The target is RNA polymerase subunit sigma-70.

Target sequence: MSIVAAVGGRVAVEATEEEFARFVQARWGQLVRTAYLLTGDRGRAEDLVQTTLVKVHRRWAHIATVESPYAYTRAALANESASWWRRRRVAESLGDVPLHADRAPGDAYAAYDTRDELARAVLELPPRMRAVVVLRYFDDLSEADTASALGMSVGSVKSQASRGLERLRAVLERTAQPDDQTETNGTERSLA

Starting binder sequence: DDDDEEDDEAIDAFLRENADLSGSELFRRAVSFTRSLARRKGRPRLFNDKAIIVLLYLLYFFPD

In silico complex, binder last:
Amino acid sequence: MSIVAAVGGRVAVEATEEEFARFVQARWGQLVRTAYLLTGDRGRAEDLVQTTLVKVHRRWAHIATVESPYAYTRAALANESASWWRRRRVAESLGDVPLHADRAPGDAYAAYDTRDELARAVLELPPRMRAVVVLRYFDDLSEADTASALGMSVGSVKSQASRGLERLRAVLERTAQPDDQTETNGTERSLA
Amino acid sequence: DDDDEEDDEAIDAFLRENADLSGSELFRRAVSFTRSLARRKGRPRLFNDKAIIVLLYLLYFFPD
Repeated sequence: MSIVAAVGGRVAVEATEEEFARFVQARWGQLVRTAYLLTGDRGRAEDLVQTTLVKVHRRWAHIATVESPYAYTRAALANESASWWRRRRVAESLGDVPLHADRAPGDAYAAYDTRDELARAVLELPPRMRAVVVLRYFDDLSEADTASALGMSVGSVKSQASRGLERLRAVLERTAQPDDQTETNGTERSLA
Repeated sequence: DDDDEEDDEAIDAFLRENADLSGSELFRRAVSFTRSLARRKGRPRLFNDKAIIVLLYLLYFFPD
């Protein structure tokens, strides 16, 4: 083996590592936010992304040549999240995680906030329905790709997406309405 | 209404004009904005699927 060949091999490895590092820097935030929607917890979301990125890194030479390494990584993240949900169900049966170690009652009246209620509603979606909503609408996966990633039929993906958005819409309509009722009474004062 | 292109332009302008707000304030204004848009367009639902998706996006990508 010549010295030139050995140097060329090292340069190619360094370029590949630099390319992967730039990919991670460019996409980390997006991947973590997607994983946060899938897991409901920031620490678990970062762990999910890191586990996924280890797998992508091992195959980076191939993945870097595909049409979209980011799309590939999102599909891998979704597949990893399905395994995460299986393990989470086992952990919940073994350990007690209070489903609602919830807001202290004394502040409930001040916490009537559409943003907080929508966030709560997302986390209260059934896990597969939540995953469908996240992959379909935040990751822009097709119905077919979402079905493949989650091990569901396309028909199930369609129904879960529709039911998920309907539940979230009901929350928005319930929590964003109160101000209209008050203003109707105030209009009778004849002020411009 | 299937004219998502018009909604996309209005939403992009809204986000540009409010980009410096905290996540909570941006979200609150976005709720008002989507209701106003639905009323101007005469839509039967104040929160169509597009609006819900935009609000979810702001909730998770523009935190406080």

Nothing here is measured: every structure and every effect on binding is a computed prediction.

## Variant 1: positions 45 and 53

The starting binder, our first template, receives tryptophan in place of Arg45 and tyrosine in place of Ile53. Arg45, in a loop, lies against the target's like-charged Arg169; Ile53, in helix 3, touches target Tyr137. The mutations are predicted to compromise affinity severely. No reliable binding arrangement emerges. The bulky rings may not fit, but neither can be blamed individually.

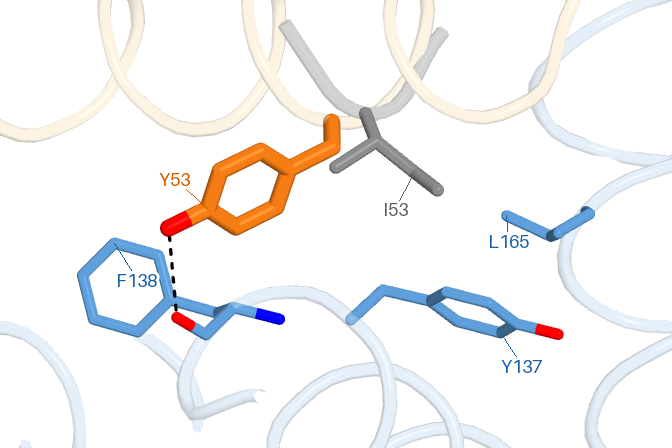
Tyrosine (orange) in place of binder Ile53 (gray), with target Tyr137, Phe138 and Leu165 (blue). Each close-up shows one of several predicted models, with close polar atoms joined by dashes; only those that persist from model to model count as bonds in the text.

## Variant 2: positions 47 and 60

We put leucine in place of Phe47 and serine in place of Tyr60. From the loop, Phe47 contacts target Leu172, Glu173 and Ala176; from helix 3, Tyr60 touches target Leu37 and makes a backbone hydrogen bond to Arg33. In the model, the pair renders the binder less sticky. The binder shifts, Leu47 misses target Ala176, and Ser60 meets target Arg33, Leu37 and Phe138. Losing aromatic surface is a plausible cause.

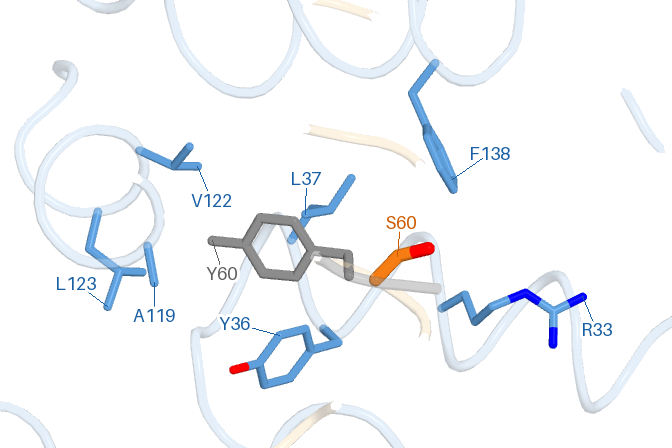
Serine in place of binder Tyr60, with target Arg33, Leu37 and Phe138.

## Variant 3: positions 39 and 47

Next come glutamate in place of Arg39, a helix 2 residue without lasting target contacts, and aspartate in place of Phe47, which covers target Leu172, Glu173 and Ala176. Under these mutations, the interface is expected to become much weaker. The binder cannot be placed with confidence, perhaps because burying a carboxylate against nonpolar residues is costly.

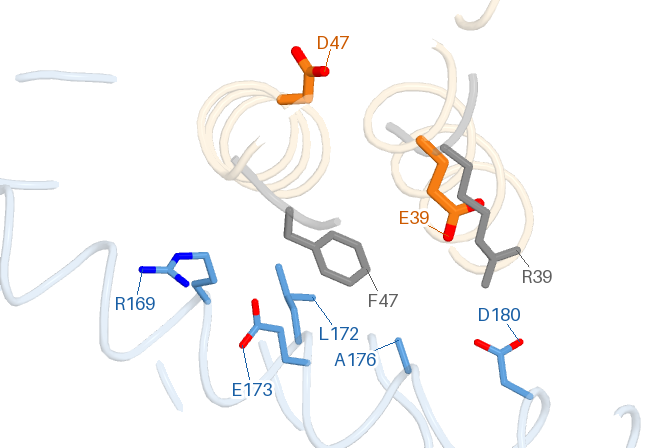
Aspartate in place of binder Phe47 and glutamate in place of Arg39, overlaid on the template's pose, with target Leu172, Glu173 and Ala176.

## Variant 4: position 45

This variant has proline in place of Arg45, the loop residue beside target Arg169. Predicted affinity stands below that of the template. Pro45 makes no persistent contact, and binder Tyr60 loses its backbone hydrogen bond to target Arg33. Lost packing or a stiffened loop may outweigh any relief from charge repulsion.

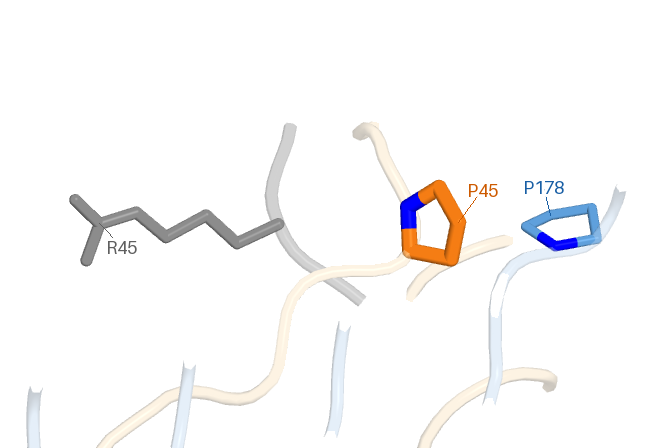
Proline in place of binder Arg45, with the template overlaid on the new pose and target Pro178 drawn.

## Variant 5: position 47

Now leucine in place of Phe47 comes alone, removing the ring that meets target Leu172, Glu173 and Ala176. The mutation is predicted to compromise affinity severely. Leu47 gains backbone hydrogen bonds to target Arg169 and Glu173 but misses Ala176, to which binder Arg35 also loses its hydrogen bond. The site seems to need the ring's reach. The contacts do not settle why variant 2, with the same leucine, suffers less.

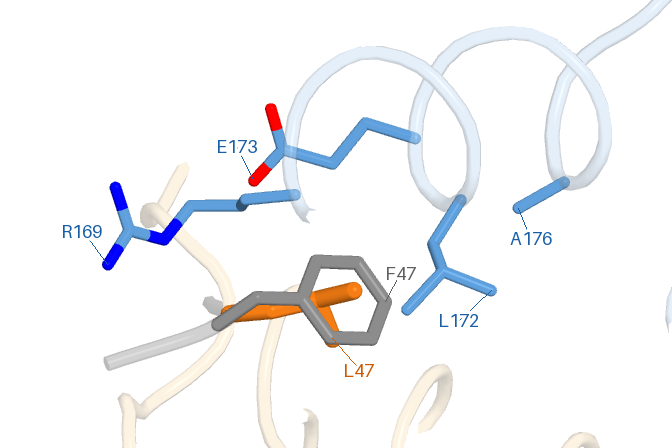
Leucine in place of binder Phe47, with target Arg169, Leu172, Glu173 and Ala176.

## Variant 6: positions 27 and 45

Consider threonine in place of Phe27 with tyrosine in place of Arg45. Phe27, in helix 2, rests on target Thr114, Arg115 and Leu118, while Arg45 adjoins target Arg169. In the prediction, the pair renders the binder far less sticky. No dependable complex results. Removing the Phe27 ring may be responsible, though the two effects cannot be separated.

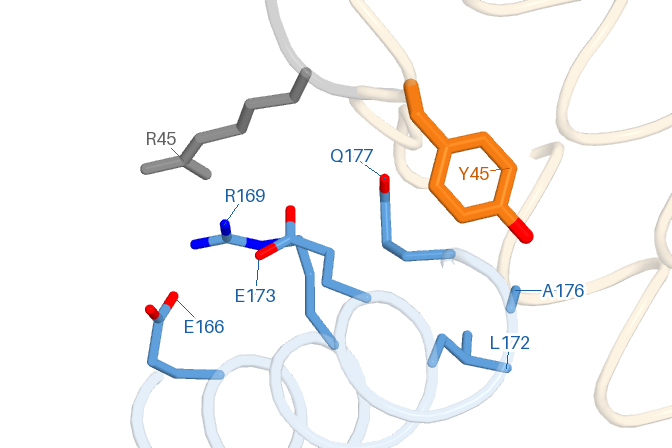
Tyrosine in place of binder Arg45, overlaid on the template's pose, with target Glu166, Arg169 and Glu173.

## Variant 7: position 27

Here we have aspartate in place of Phe27, the ring against target Thr114, Arg115 and Leu118. Under this mutation, the interface is expected to become much weaker. The model finds no convincing placement. Although target Arg115 offers an opposite charge, this patch probably needs a broad nonpolar partner.

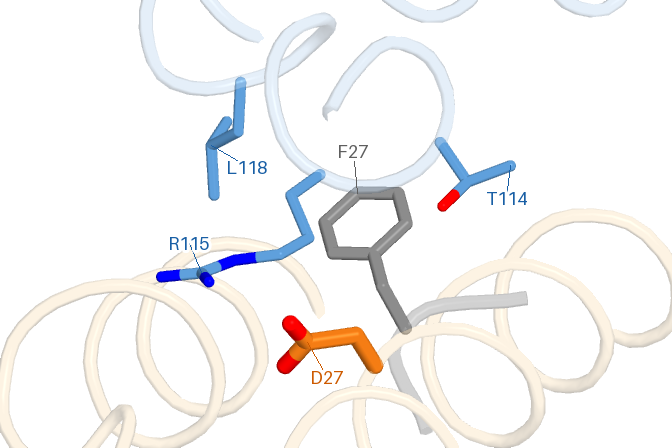
Aspartate in place of binder Phe27, with target Thr114, Arg115 and Leu118.

## Variant 8: position 27

Facing the same three target residues, we try tyrosine in place of Phe27. Predicted affinity stands about level with that of the template, which is retained. Tyr27 keeps only target Leu118, and binder Tyr60 loses its backbone hydrogen bond to target Arg33. The contrast with aspartate suggests that the aromatic ring is what counts.

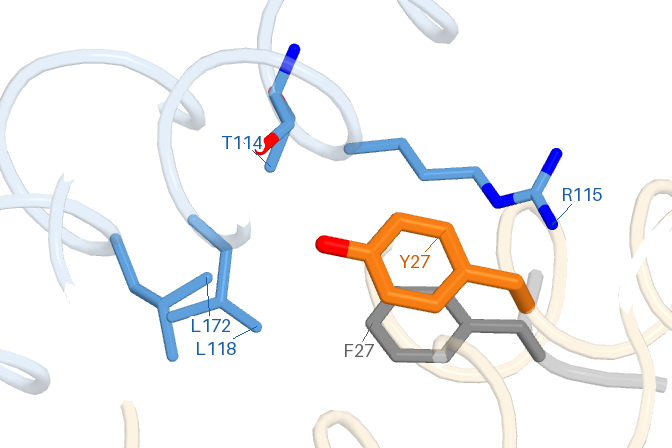
Tyrosine in place of binder Phe27, with target Thr114, Arg115 and Leu118.

## Variant 9: position 35

Helix 2 receives valine in place of Arg35, which touches target Ala176 and hydrogen bonds to its backbone. The mutation is predicted to boost affinity, and this variant becomes the template. Val35 only grazes that alanine and the hydrogen bond is gone, so its own contacts do not explain the gain.

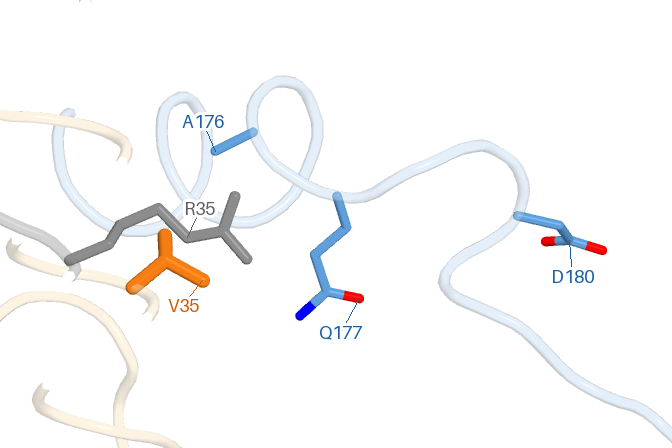
Valine in place of binder Arg35, with target Ala176, Gln177 and Asp180.

## Variant 10: positions 49 and 61

Helix 3 takes alanine in place of Asp49 and arginine in place of Phe61. In the current template, Asp49 touches target Leu165 and forms a salt bridge with Arg169; Phe61 contacts target Arg33, Leu37 and Phe138. As modelled, the pair renders the binder far less sticky. Its placement becomes uncertain. Losing the salt bridge and bringing positive charge toward target Arg33 could both contribute.

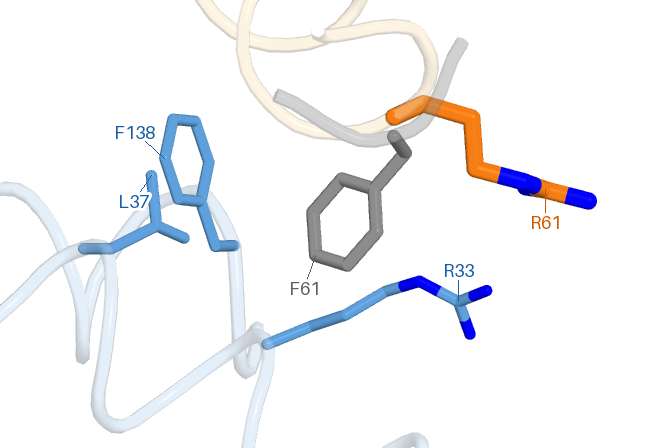
Arginine in place of binder Phe61, overlaid on the template's pose, with target Arg33, Leu37 and Phe138.

## Variant 11: positions 49 and 59

We combine tryptophan in place of Asp49, the partner of target Leu165 and Arg169, with glutamate in place of Leu59. This helix 3 leucine lies against target Arg115, Leu118 and Ala119, with a backbone hydrogen bond to the arginine. Under these mutations, the interface is expected to become much weaker. No trustworthy arrangement appears, possibly because a salt bridge is sacrificed while charge enters a largely nonpolar contact.

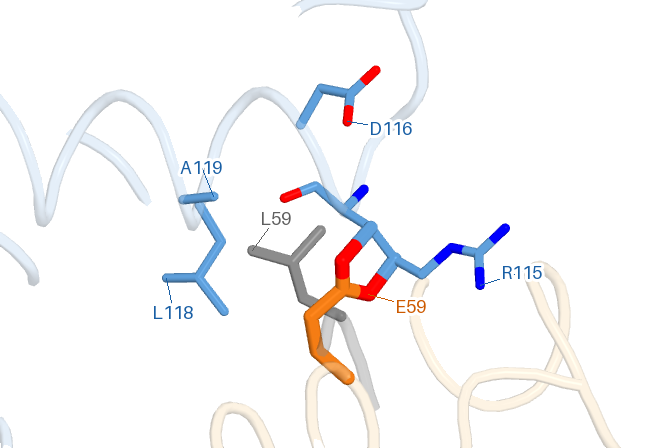
Glutamate in place of binder Leu59, with target Arg115, Asp116, Leu118 and Ala119.

## Variant 12: position 61

Take glutamine in place of Phe61, whose ring meets target Arg33, Leu37 and Phe138. Computed affinity stands roughly level with that of the template, which stays unchanged. Gln61 has no lasting contact with the target, so the ring's contacts appear dispensable. A residue can touch the target without contributing much.

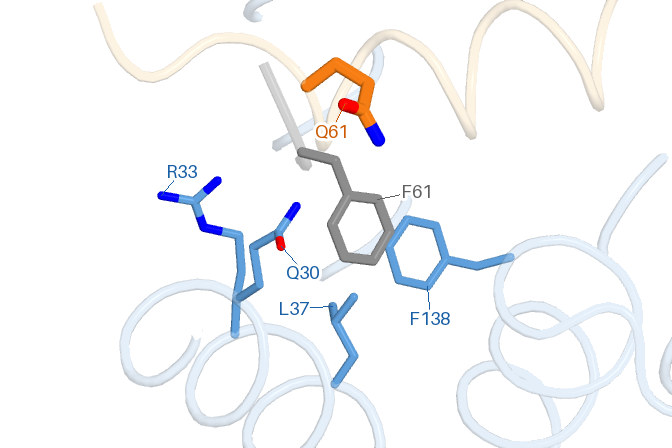
Glutamine in place of binder Phe61, with target Arg33, Leu37 and Phe138.

## Variant 13: positions 39 and 59

This variant has lysine in place of Arg39, which skims target Gln177 and Pro178, and aspartate in place of Leu59, which covers target Arg115, Leu118 and Ala119. The mutations are predicted to compromise affinity. Lys39 hydrogen bonds to target Gln177, and Asp59 forms a salt bridge with target Arg115 but leaves Leu118 and Ala119. The new polar bonds may not repay the cost of stripping water from charged groups.

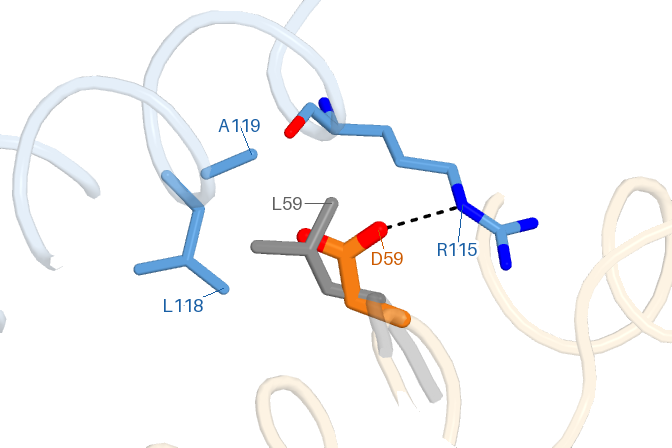
Aspartate in place of binder Leu59, with target Arg115, Leu118 and Ala119.

## Variant 14: positions 46 and 59

We pair lysine in place of Leu46 with isoleucine in place of Leu59. In the loop, Leu46 touches target Glu173 and Gln177, making a backbone hydrogen bond to the former; Leu59 meets target Arg115, Leu118 and Ala119. In the model, the pair renders the binder less sticky. Lys46 merely brushes target Arg169, while Ile59 loses target Ala119 and the hydrogen bond to Arg115. A loosened loop may outweigh packing gained elsewhere along helix 3, but neither mutation is tested alone.

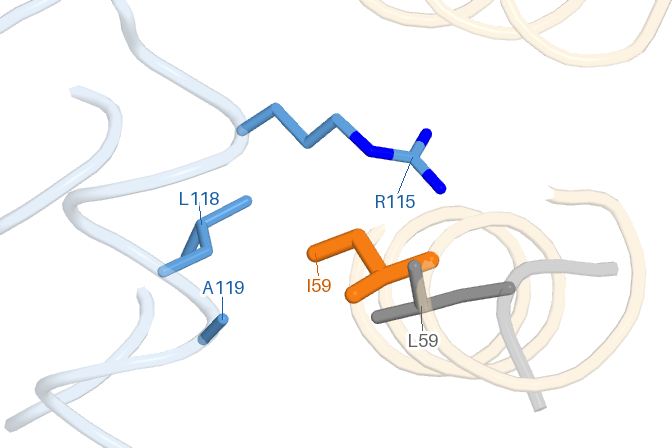
Isoleucine in place of binder Leu59, with target Arg115, Leu118 and Ala119.

## Variant 15: positions 55 and 56

Helix 3 receives isoleucine in place of Leu55, which touches target Leu172, and valine in place of Leu56, which touches target Leu118, Phe138 and Leu168. Under these mutations, the interface is expected to become stronger, and both enter the template. Ile55 keeps target Leu172, Val56 keeps target Leu118 and Phe138, and binder Ile53 now also reaches that phenylalanine. Together, the reshaped side chains may let the helix sit more snugly.

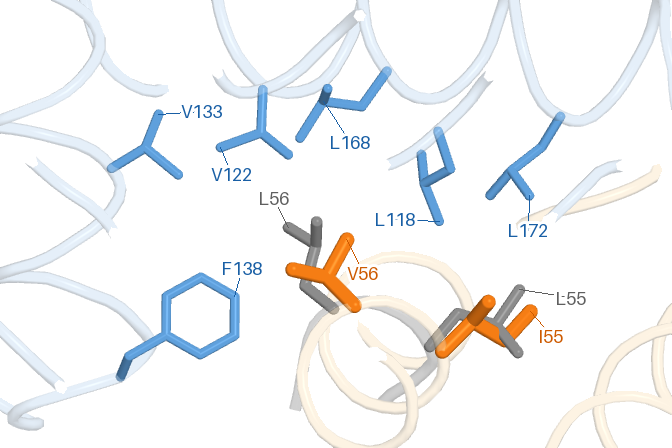
Valine in place of binder Leu56 and isoleucine in place of Leu55, with target Leu118, Phe138, Leu168 and Leu172.

## Variant 16: positions 55 and 62

Leucine in place of Ile55 restores the original neighbor of target Leu172, and valine in place of Phe62 alters a loop residue that grazes target Arg115. Predicted affinity stands above that of the template, so both are carried forward. Each position keeps its contacts, and binder Tyr57 loses touch with target Phe138, which leaves the gain unexplained.

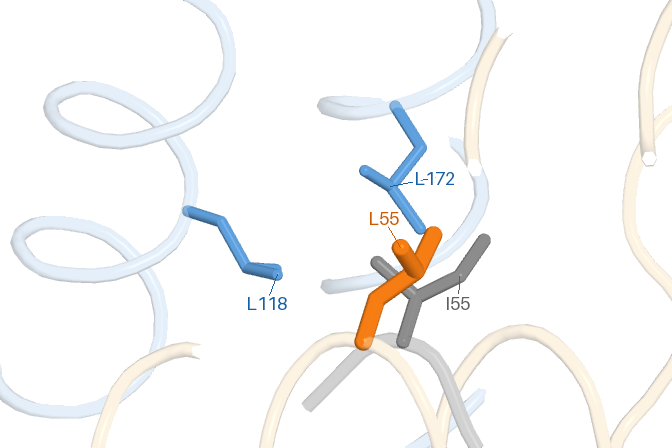
Leucine in place of binder Ile55, with target Leu118 and Leu172.

## Variant 17: position 59

Now we put glutamine in place of Leu59, which still rests on target Arg115, Leu118 and Ala119. The mutation is predicted to compromise affinity. Gln59 hydrogen bonds to target Arg115 but loses Leu118, and binder Phe61 parts from target Tyr36. A polar amide probably suits this nonpolar patch poorly.

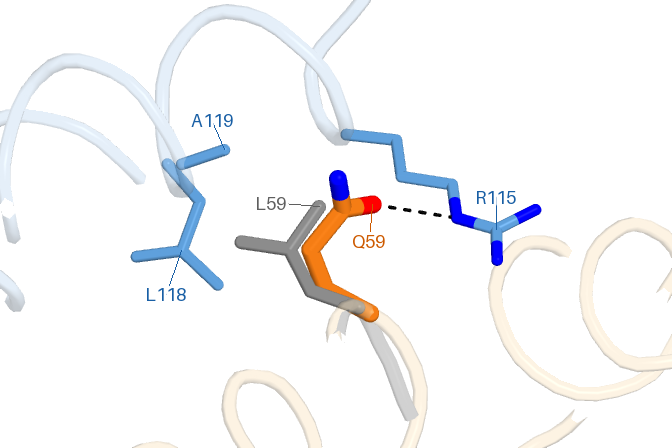
Glutamine in place of binder Leu59, with target Arg115, Leu118 and Ala119.

## Variant 18: position 59

Alanine in place of Leu59 shortens the side chain facing those same three target residues. As computed, it renders the binder about as sticky as before, and the template keeps leucine. Ala59 gives up the packing, and binder Leu46 releases target Glu173. However, binder Ala59 and Val62 make backbone hydrogen bonds to target Arg115, and binder Tyr60 touches and hydrogen bonds to target Ala119. A small residue may let its neighbors compensate without burying a polar side chain.

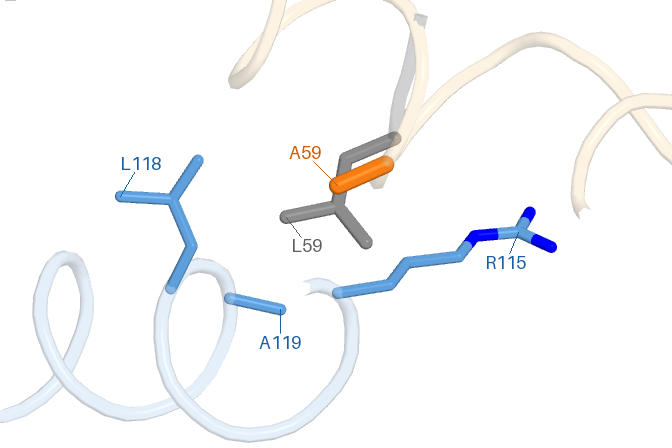
Alanine in place of binder Leu59, with target Arg115, Leu118 and Ala119.

## What the target wants from a binder

The best design overall is variant 16: DDDDEEDDEAIDAFLRENADLSGSELFRRAVSFTVSLARRKGRPRLFNDKAIIVLVYLLYFVPD

It carries valine in place of each of Arg35, Leu56 and Phe62. Its interface is confidently modelled, and its predicted affinity stands far above that of the starting binder.

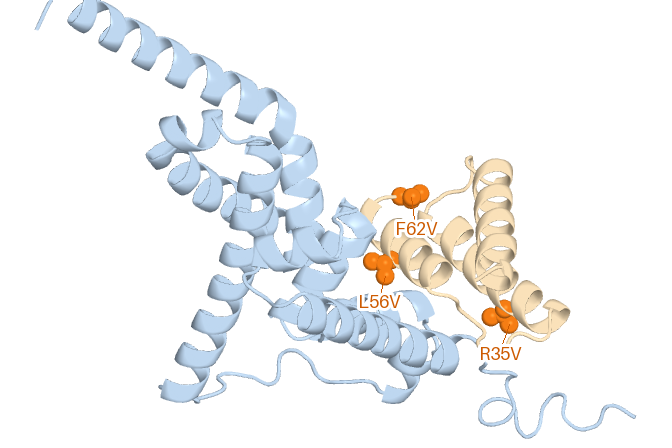
The whole final complex, with the target pale blue, the binder pale orange and the side chains that differ from the start as orange spheres.

The predictions favor a nonpolar face on binder helix 3, where Ile52, Ile53, Leu55 and Val56 cover target Leu118, Val122, Tyr137, Phe138, Leu165, Leu168 and Leu172. They also favor two aromatic supports: phenylalanine or tyrosine at position 27 against target Leu118, and phenylalanine at 47 against target Leu172, Glu173 and Ala176. Position 59 accepts leucine or alanine. Valine is favored at 35, and also at 56 and 62, although those two are tested only alongside other mutations.

Binder Asp49, salt-bridged to target Arg169, and binder Leu46 and Tyr60 seem worth keeping, again on evidence from paired mutations, whereas position 61 tolerates glutamine. The predictions disfavor aspartate at 27, leucine at 47, proline at 45 and polar side chains at 59, even where the exchange adds a hydrogen bond or salt bridge.